Scientist: The target is human ENPP4, with this sequence: LPPKLLLVSFDGFRADYLKNYEFPHLQNFIKEGVLVEHVKNVFITKTFPNHYSIVTGLYEESHGIVANSMYDAVTKKHFSDSNDKDPFWWNEAVPIWVTNQLQENRSSAAAMWPGTDVPIHDTISSYFMNYNSSVSFEERLNNITMWLNNSNPPVTFATLYWEEPDASGHKYGPEDKENMSRVLKKIDDLIGDLVQRLKMLGLWENLNVIITSDHGMTQCSQDRLINLDSCIDHSYYTLIDLSPVAAILPKINRTEVYNKLKNCSPHMNVYLKEDIPNRFYYQHNDRIQPIILVADEGWTIVLNESSQKLGDHGYDNSLPSMHPFLAAHGPAFHKGYKHSTINIVDIYPMMCHILGLKPHPNNGTFGHTKCLLVDQWCI

The starting binder is a nanobody: EVQLVESGGGVVQPGRSLRLSCAASGFTVSSNWMGWVRQAPGKGLEWIGDIYSGGSRFYNPSLKSLVTISRDDSTNTLYLQMNSLRAEDTAIYYCATGKDLYSLAFDIWGKGTLVTVSS

Predicted structure:
Amino acid sequence: LPPKLLLVSFDGFRADYLKNYEFPHLQNFIKEGVLVEHVKNVFITKTFPNHYSIVTGLYEESHGIVANSMYDAVTKKHFSDSNDKDPFWWNEAVPIWVTNQLQENRSSAAAMWPGTDVPIHDTISSYFMNYNSSVSFEERLNNITMWLNNSNPPVTFATLYWEEPDASGHKYGPEDKENMSRVLKKIDDLIGDLVQRLKMLGLWENLNVIITSDHGMTQCSQDRLINLDSCIDHSYYTLIDLSPVAAILPKINRTEVYNKLKNCSPHMNVYLKEDIPNRFYYQHNDRIQPIILVADEGWTIVLNESSQKLGDHGYDNSLPSMHPFLAAHGPAFHKGYKHSTINIVDIYPMMCHILGLKPHPNNGTFGHTKCLLVDQWCI
Amino acid sequence: EVQLVESGGGVVQPGRSLRLSCAASGFTVSSNWMGWVRQAPGKGLEWIGDIYSGGSRFYNPSLKSLVTISRDDSTNTLYLQMNSLRAEDTAIYYCATGKDLYSLAFDIWGKGTLVTVSS
Repeated sequence: LPPKLLLVSFDGFRADYLKNYEFPHLQNFIKEGVLVEHVKNVFITKTFPNHYSIVTGLYEESHGIVANSMYDAVTKKHFSDSNDKDPFWWNEAVPIWVTNQLQENRSSAAAMWPGTDVPIHDTISSYFMNYNSSVSFEERLNNITMWLNNSNPPVTFATLYWEEPDASGHKYGPEDKENMSRVLKKIDDLIGDLVQRLKMLGLWENLNVIITSDHGMTQCSQDRLINLDSCIDHSYYTLIDLSPVAAILPKINRTEVYNKLKNCSPHMNVYLKEDIPNRFYYQHNDRIQPIILVADEGWTIVLNESSQKLGDHGYDNSLPSMHPFLAAHGPAFHKGYKHSTINIVDIYPMMCHILGLKPHPNNGTFGHTKCLLVDQWCI
Repeated sequence: EVQLVESGGGVVQPGRSLRLSCAASGFTVSSNWMGWVRQAPGKGLEWIGDIYSGGSRFYNPSLKSLVTISRDDSTNTLYLQMNSLRAEDTAIYYCATGKDLYSLAFDIWGKGTLVTVSS
């Protein structure tokens, strides 16, 4: 039988939450499997780009989902989290569920993972849920386990997405110990339910499970606002995305717009597209706008004087606060092994190896994850 | 030490609803997985559904539209809501739990409560 893999994401799960809060169920999962303490994600450190990087192994400039809000000047198309279903946006890469499903006698299933309710290269998973944030974790878990247990051809690759702790991180901020403790305890309880259900269905022994996240969360404050309207009249540009990485499409000469912005705040870096630091791998795609503004950690770019969020993400991917973790359990993985760091793009070639799939060209390095796997010599 | 006591059974007309209770002592209802099982006259045990410690619920597919399991941590009570009752729902209803969080079987059972659906 082909190996099976369930990939689970809890959105916005900052790596150091593992050290600062108690997770008895996740700790038991890790004890019998592996932990990667930090996953260095892709810039910008936002939900859509990082979820697609996990499943394609590509930097954002290569897979084309370069932000949660995008504009394509040639086609005049707009992308947002409420307008994300046009395959045009997703077709610059081939996600692993498409590759998996095209194999003989295999199918893929998805419970809410970004992009899985879109036909990509004319292919959509045989089993999927249309995205709806009102659908409970219980219902997502019930569907995904039913499909793993009862499908012909068998589901060999499945994804499961949950919106917390990201939603609560935005609402309360990561420094609100009382509220975040309650939220994280609930997530741990849900992980316990996941593991119990897999055991009760007889799936646990032969299913590989990865629990990971797309990014972390940092504290914001009304004392750390950058008022863009104070620096430039909005008539000079079209705003494609605002904070913490603003995407600026000039309506007048680009140099003039740049000059008005470059001294706007000491807490914001202003880049012409060609000057974006090479370490971001965030330059070579037409969806990246001619000017971007990158706020310092904890600073919020606003058009007026207020902000609604107490926590945010999207900042420089070198910041530990932006990093998620990865834990895994199953026949492919060692038991009780801890690893310090991998790149988020490394997850894709590892998953392809586990599933026996030939990876498409990608930015991941299989060698970075070899020590997690029982069938590999760890160097 | 661990006890489960069902209540709320009785005679009910077809088409009506009934809520059964299971009072737990010796453990917290949210610390373990729990479930409901019934046995109709002359028949074997039929699993109704479970609630896991994290609150996730799983039901017998044939009963899913007719039942809801819930719990109340403040009263340490498990509930079974049954709707649109039919004569074939006449049975002794049991609540049950595993002996610990890691058990894969119901080890500890209540005495049961009789539900009779009759016009």

Where do they meet?

Colleague: On a helical surface of the target, where acidic E138 and D193 lie among polar Q196, basic R197 and K199, and hydrophobic L141 and M200. The binder's CDR2 hydrogen-bonds to D193, and its R57 forms a salt bridge with E138. W33 in CDR1 and L104 in CDR3 rest against target M200. Numbering is sequential along each chain, not an antibody scheme. All structures and outcomes here are computed, with no measurements behind them.

Scientist: What does the binder variant S31N/L101Y do?

Colleague: Predicted affinity is about unchanged, so the starting design stays. In CDR3, L101 only grazes target H25 and Q196. Tyrosine lies against both and G192, with hydrogen bonds to the G192 backbone and, through its own backbone, to Q196. Position 31 in CDR1 has no lasting contact either way. The contacts don't explain the lack of gain.

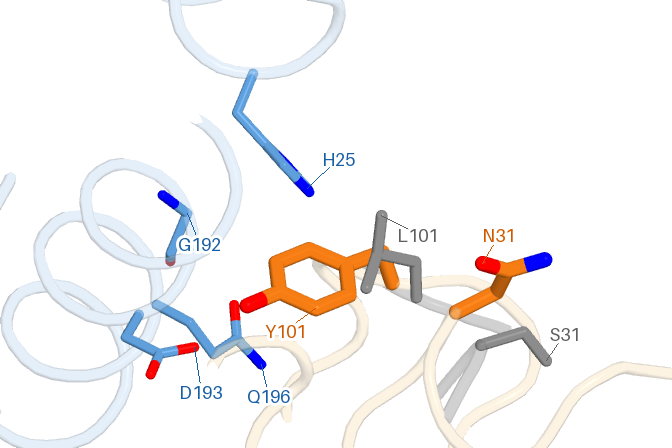
L101Y from S31N/L101Y, with old side chains gray, new ones orange, and target H25, G192, D193 and Q196 blue. Throughout, dashed lines are the polar contacts of just the one model drawn; the text goes by what most predictions agree on, which may be fewer bonds.

Scientist: And S56E, in CDR2?

Colleague: It is strongly disfavored by the calculation. Serine fits against target E138 and D193, bonding to D193 through both backbone and side chain. With glutamate, the binder has no reliable placement. A longer, negative side chain between two acids probably brings crowding and repulsion.

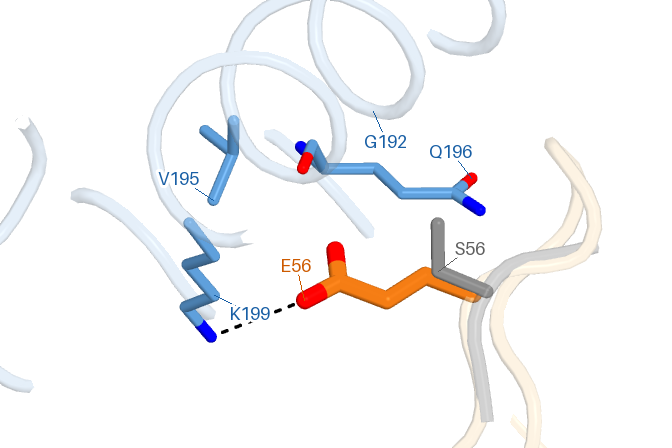
S56E, with the old binder laid onto the new pose, and target G192, V195, Q196 and K199.

Scientist: How about L101Y/L104R?

Colleague: It is about as likely to bind as the start, by the model, and isn't kept. Y101 again bonds to target G192 and Q196. Arginine at 104 retains leucine's contact with target M200 but loses K199, perhaps through like-charge repulsion, and binder S103 loses its backbone bond to Q196. Gains and losses may cancel.

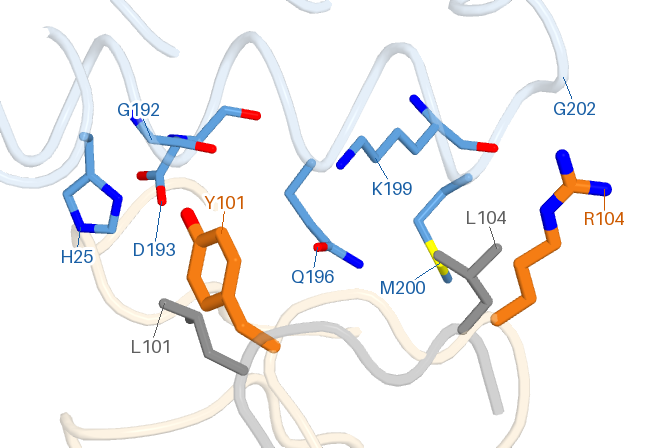
L101Y/L104R beside target H25, G192, D193, Q196, K199, M200 and G202.

Scientist: What happens with L101Y/S103P?

Colleague: Predicted affinity probably falls, and no dependable pose emerges. S103 makes a backbone hydrogen bond to target Q196. Proline lacks an amide hydrogen and restricts the backbone, so it may disturb that arrangement, though it isn't tested alone.

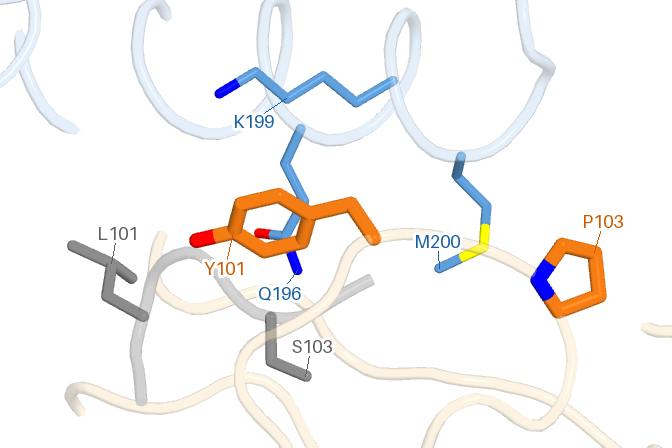
L101Y/S103P, with the old binder overlaid on the new pose, and target Q196, K199 and M200.

Scientist: And G98P/L101Y?

Colleague: This pair is favored by the calculation and becomes the best design so far. Y101 sits against target H25, G192 and Q196 and bonds to the G192 backbone. Binder Y102 gains a hydrogen bond to H25 and contact with V195, and binder S53 a backbone bond to D193, while R57 loses its backbone bond to E138. Position 98 has no steady contact before or after. Proline might help shape CDR3, but neither replacement is isolated.

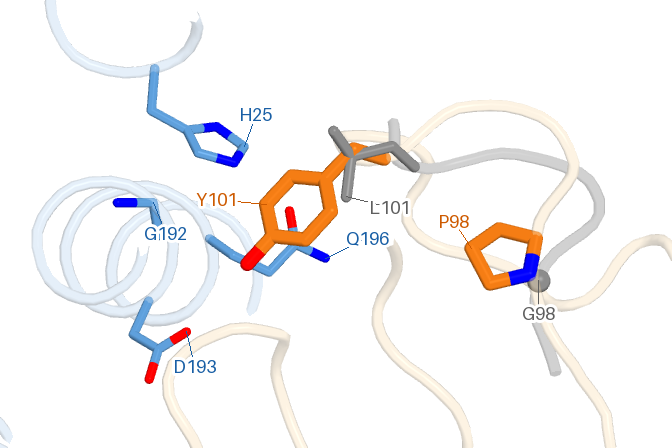
G98P/L101Y with target H25, G192, D193 and Q196.

Scientist: From there, what does P98G/Y101F/Y102E give?

Colleague: A variant that is probably inferior by the score. F101 lacks the hydroxyl for bonding to target G192 and keeps only Q196. Y102 touches target H25, V195, Q196 and K199, whereas glutamate merely brushes K199. The binder shifts, losing W33's contact with Q196 and the backbone bonds from S53 to D193 and G54 to K186. Any of the replacements could contribute.

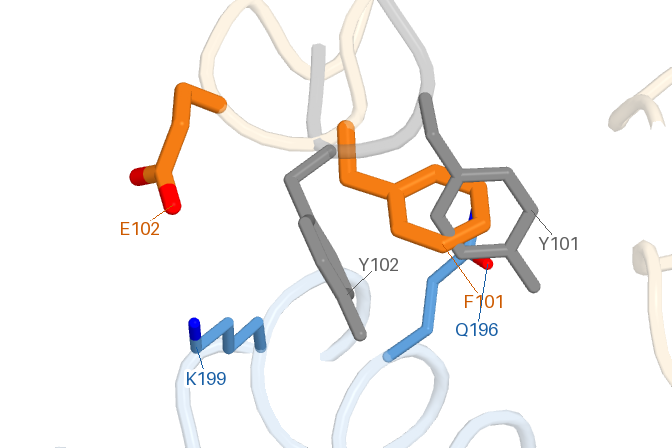
Y101F/Y102E, with the old binder laid onto the new pose, and target Q196 and K199.

Scientist: What about S53A/P98G?

Colleague: It is probably less likely to bind, by the model, so G98P/L101Y stays. S53's backbone bond to target D193 gives way to a glancing contact, and position 98 remains off the interface. Alanine has the same backbone groups, so the loss may reflect altered loop shape from either replacement.

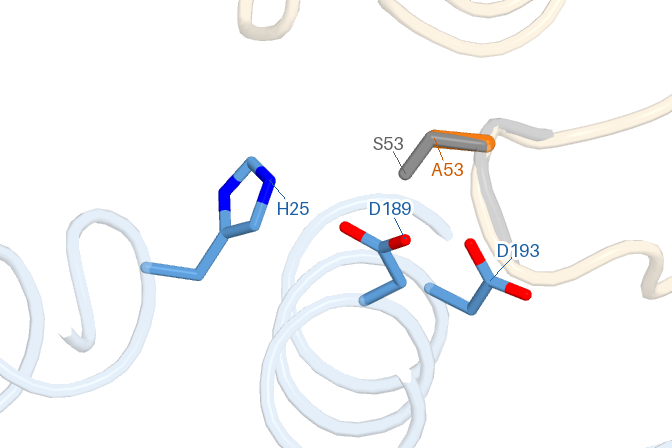
S53A near target H25, D189 and D193.

Scientist: And S53Y/K99E/Y102E?

Colleague: Predicted affinity rises slightly, and all three carry forward. Y53 keeps the backbone bond to target D193 and spreads its ring across H25, D189, G192 and Q196. Binder R57 regains its backbone bond to E138. CDR3 gives ground: E102 has no stable contact, and Y101 lets go of G192 and its packing against Q196. Position 99 makes no steady contact in either form. CDR2 seems to take over a patch that CDR3 held.

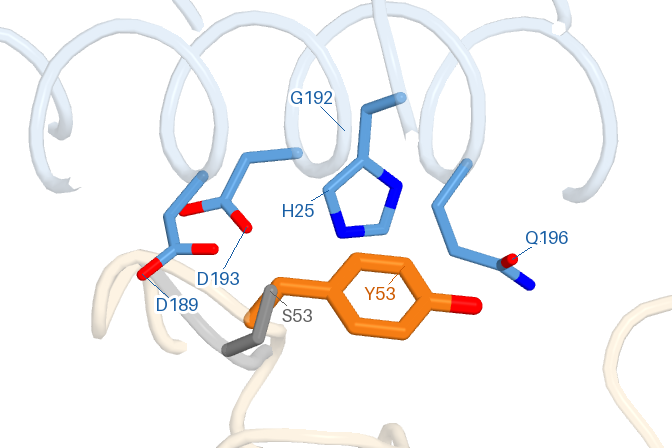
S53Y with target H25, D189, G192, D193 and Q196.

Scientist: How does Y53L/S56K/R57T/F58D fare?

Colleague: It is far inferior by the score, with no trustworthy pose. It removes Y53's ring, S56's hydroxyl at target D193, R57's salt bridge to E138, and F58's packing against L141, N142 and R197. That likely dismantles much of the CDR2 interface, but the blame can't be divided.

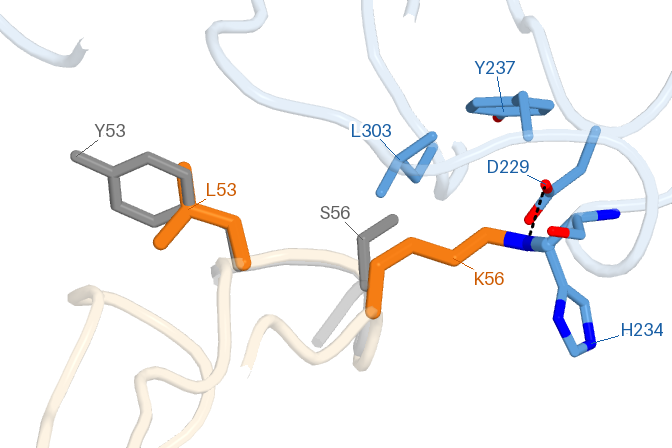
Y53L/S56K, with the old binder overlaid on the new pose, and target D229, H234, Y237 and L303.

Scientist: What about Y52I/G54N?

Colleague: Predicted affinity falls sharply, and the binder's position becomes uncertain. Y52 lies against target D193, Q196 and R197, while G54's backbone bonds to K186 and D193. Isoleucine may not cover the ring's surface, and asparagine may not suit a turn built around glycine.

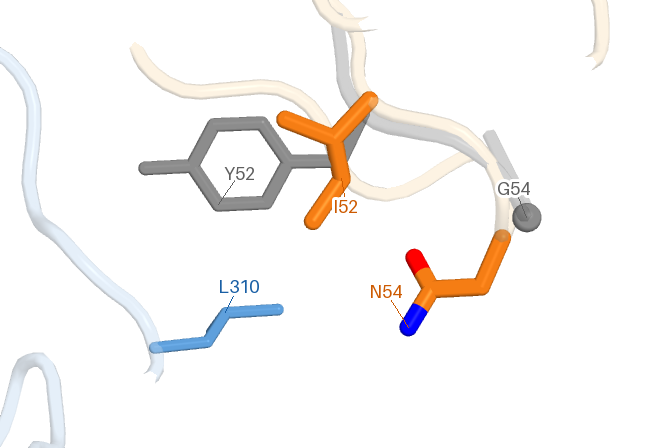
Y52I/G54N, with the old binder laid onto the new pose, and target L310.

Scientist: And G35S/T97K/P98G/L104I?

Colleague: The calculation slightly favors it, making it the best design so far. Position 35 in CDR1 and positions 97 and 98 in CDR3 have no persistent target contact, before or after. I104 keeps target M200 and drops K199. These contacts don't explain the gain, though proline at 98 is evidently dispensable in this combination.

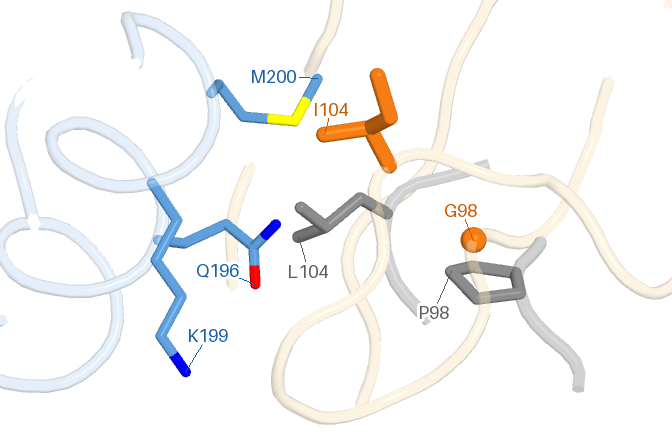
P98G/L104I with target Q196, K199 and M200.

Scientist: What does G55R/E99K do to that design?

Colleague: It is probably disfavored by the calculation. G55's backbone bonds to target D193, whereas arginine only skims E138 and D193. The pose moves, costing binder Y53 its hydrogen bond to Q196 and R57 its packing against E138. Complementary charge may not compensate for bulk in this turn, although E99K, still without steady contact, could also matter.

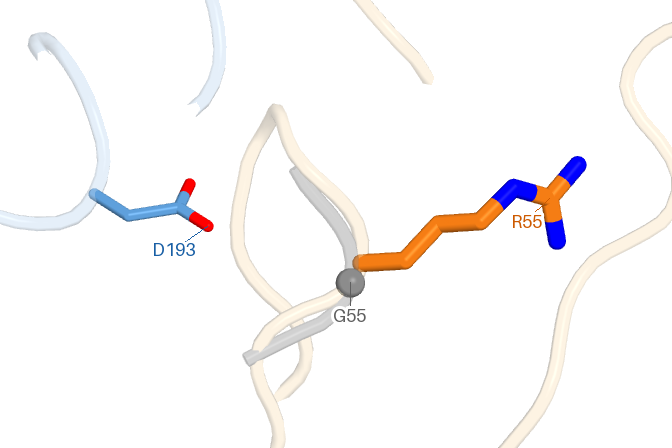
G55R beside target D193.

Scientist: And S31Y/E99K?

Colleague: That variant is less likely to bind, by the model. Y31 gains only a faint touch on target K185, K99 has no regular partner, and binder Y53 loses both its hydrogen bond and its packing with Q196. Both variants containing E99K lose that bond, which suggests an indirect role for position 99 without proving one.

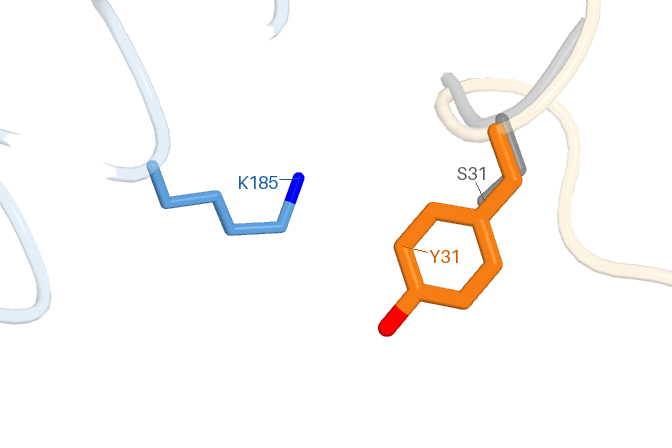
S31Y near target K185.

Scientist: What about G54H alone?

Colleague: Predicted affinity falls steeply. G54's backbone bonds to target D193, and with histidine no convincing pose is found. As with asparagine here, the likely trouble is that the turn needs glycine's small size or backbone freedom.

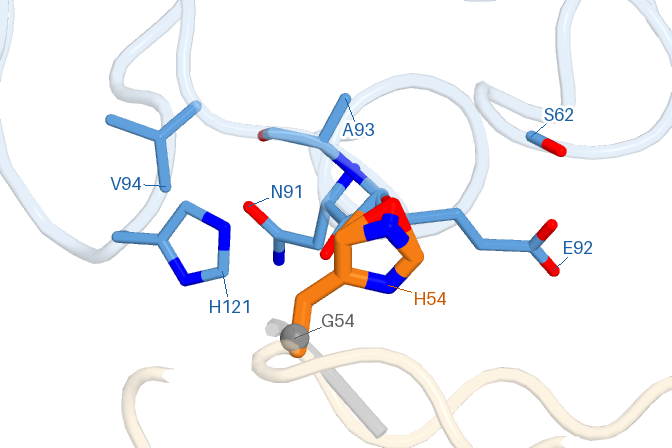
G54H, with the old binder overlaid on the new pose, and target S62, N91, E92, A93, V94 and H121.

Scientist: Which design comes out best overall?

Colleague: The one carrying G35S/S53Y/T97K/K99E/L101Y/Y102E/L104I. It is far superior to the start by the score, with moderate confidence in its predicted interface. Its sequence is: EVQLVESGGGVVQPGRSLRLSCAASGFTVSSNWMSWVRQAPGKGLEWIGDIYYGGSRFYNPSLKSLVTISRDDSTNTLYLQMNSLRAEDTAIYYCAKGEDYESIAFDIWGKGTLVTVSS

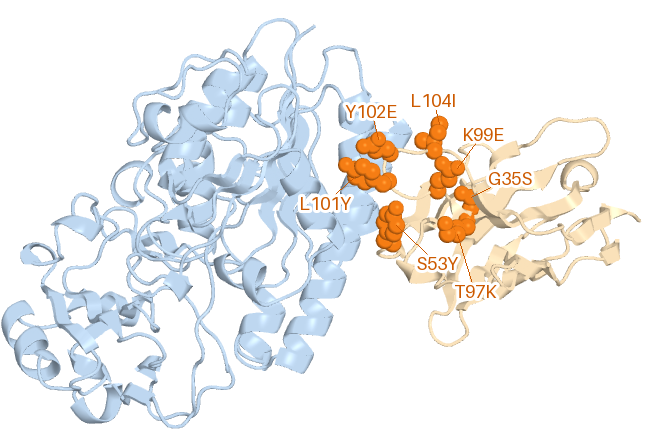
The whole final complex, with the target pale blue, the binder pale orange, and side chains that differ from the start as orange spheres.

Scientist: So what does this target want from a binder?

Colleague: The predictions favor a CDR2 wrapped around target D193, with backbone bonds from positions 53 through 56, glycines at 54 and 55, and a small hydroxyl side chain at 56. The favored designs keep aromatic Y52 and F58 against target R197 and its neighbors, and positive R57 paired with E138. Tyrosine at 53 extends the interface toward target H25 and Q196, while W33 and an aliphatic residue at 104 cover M200. Y101 ends up against target N28.

The predictions argue against enlarging G54, placing an acid at 56, or stripping CDR2 of its rings and salt bridge together. More tentatively, they discourage bulk at 55, proline at 103 and a return to lysine at 99. Extra CDR3 contacts alone don't reliably raise predicted affinity.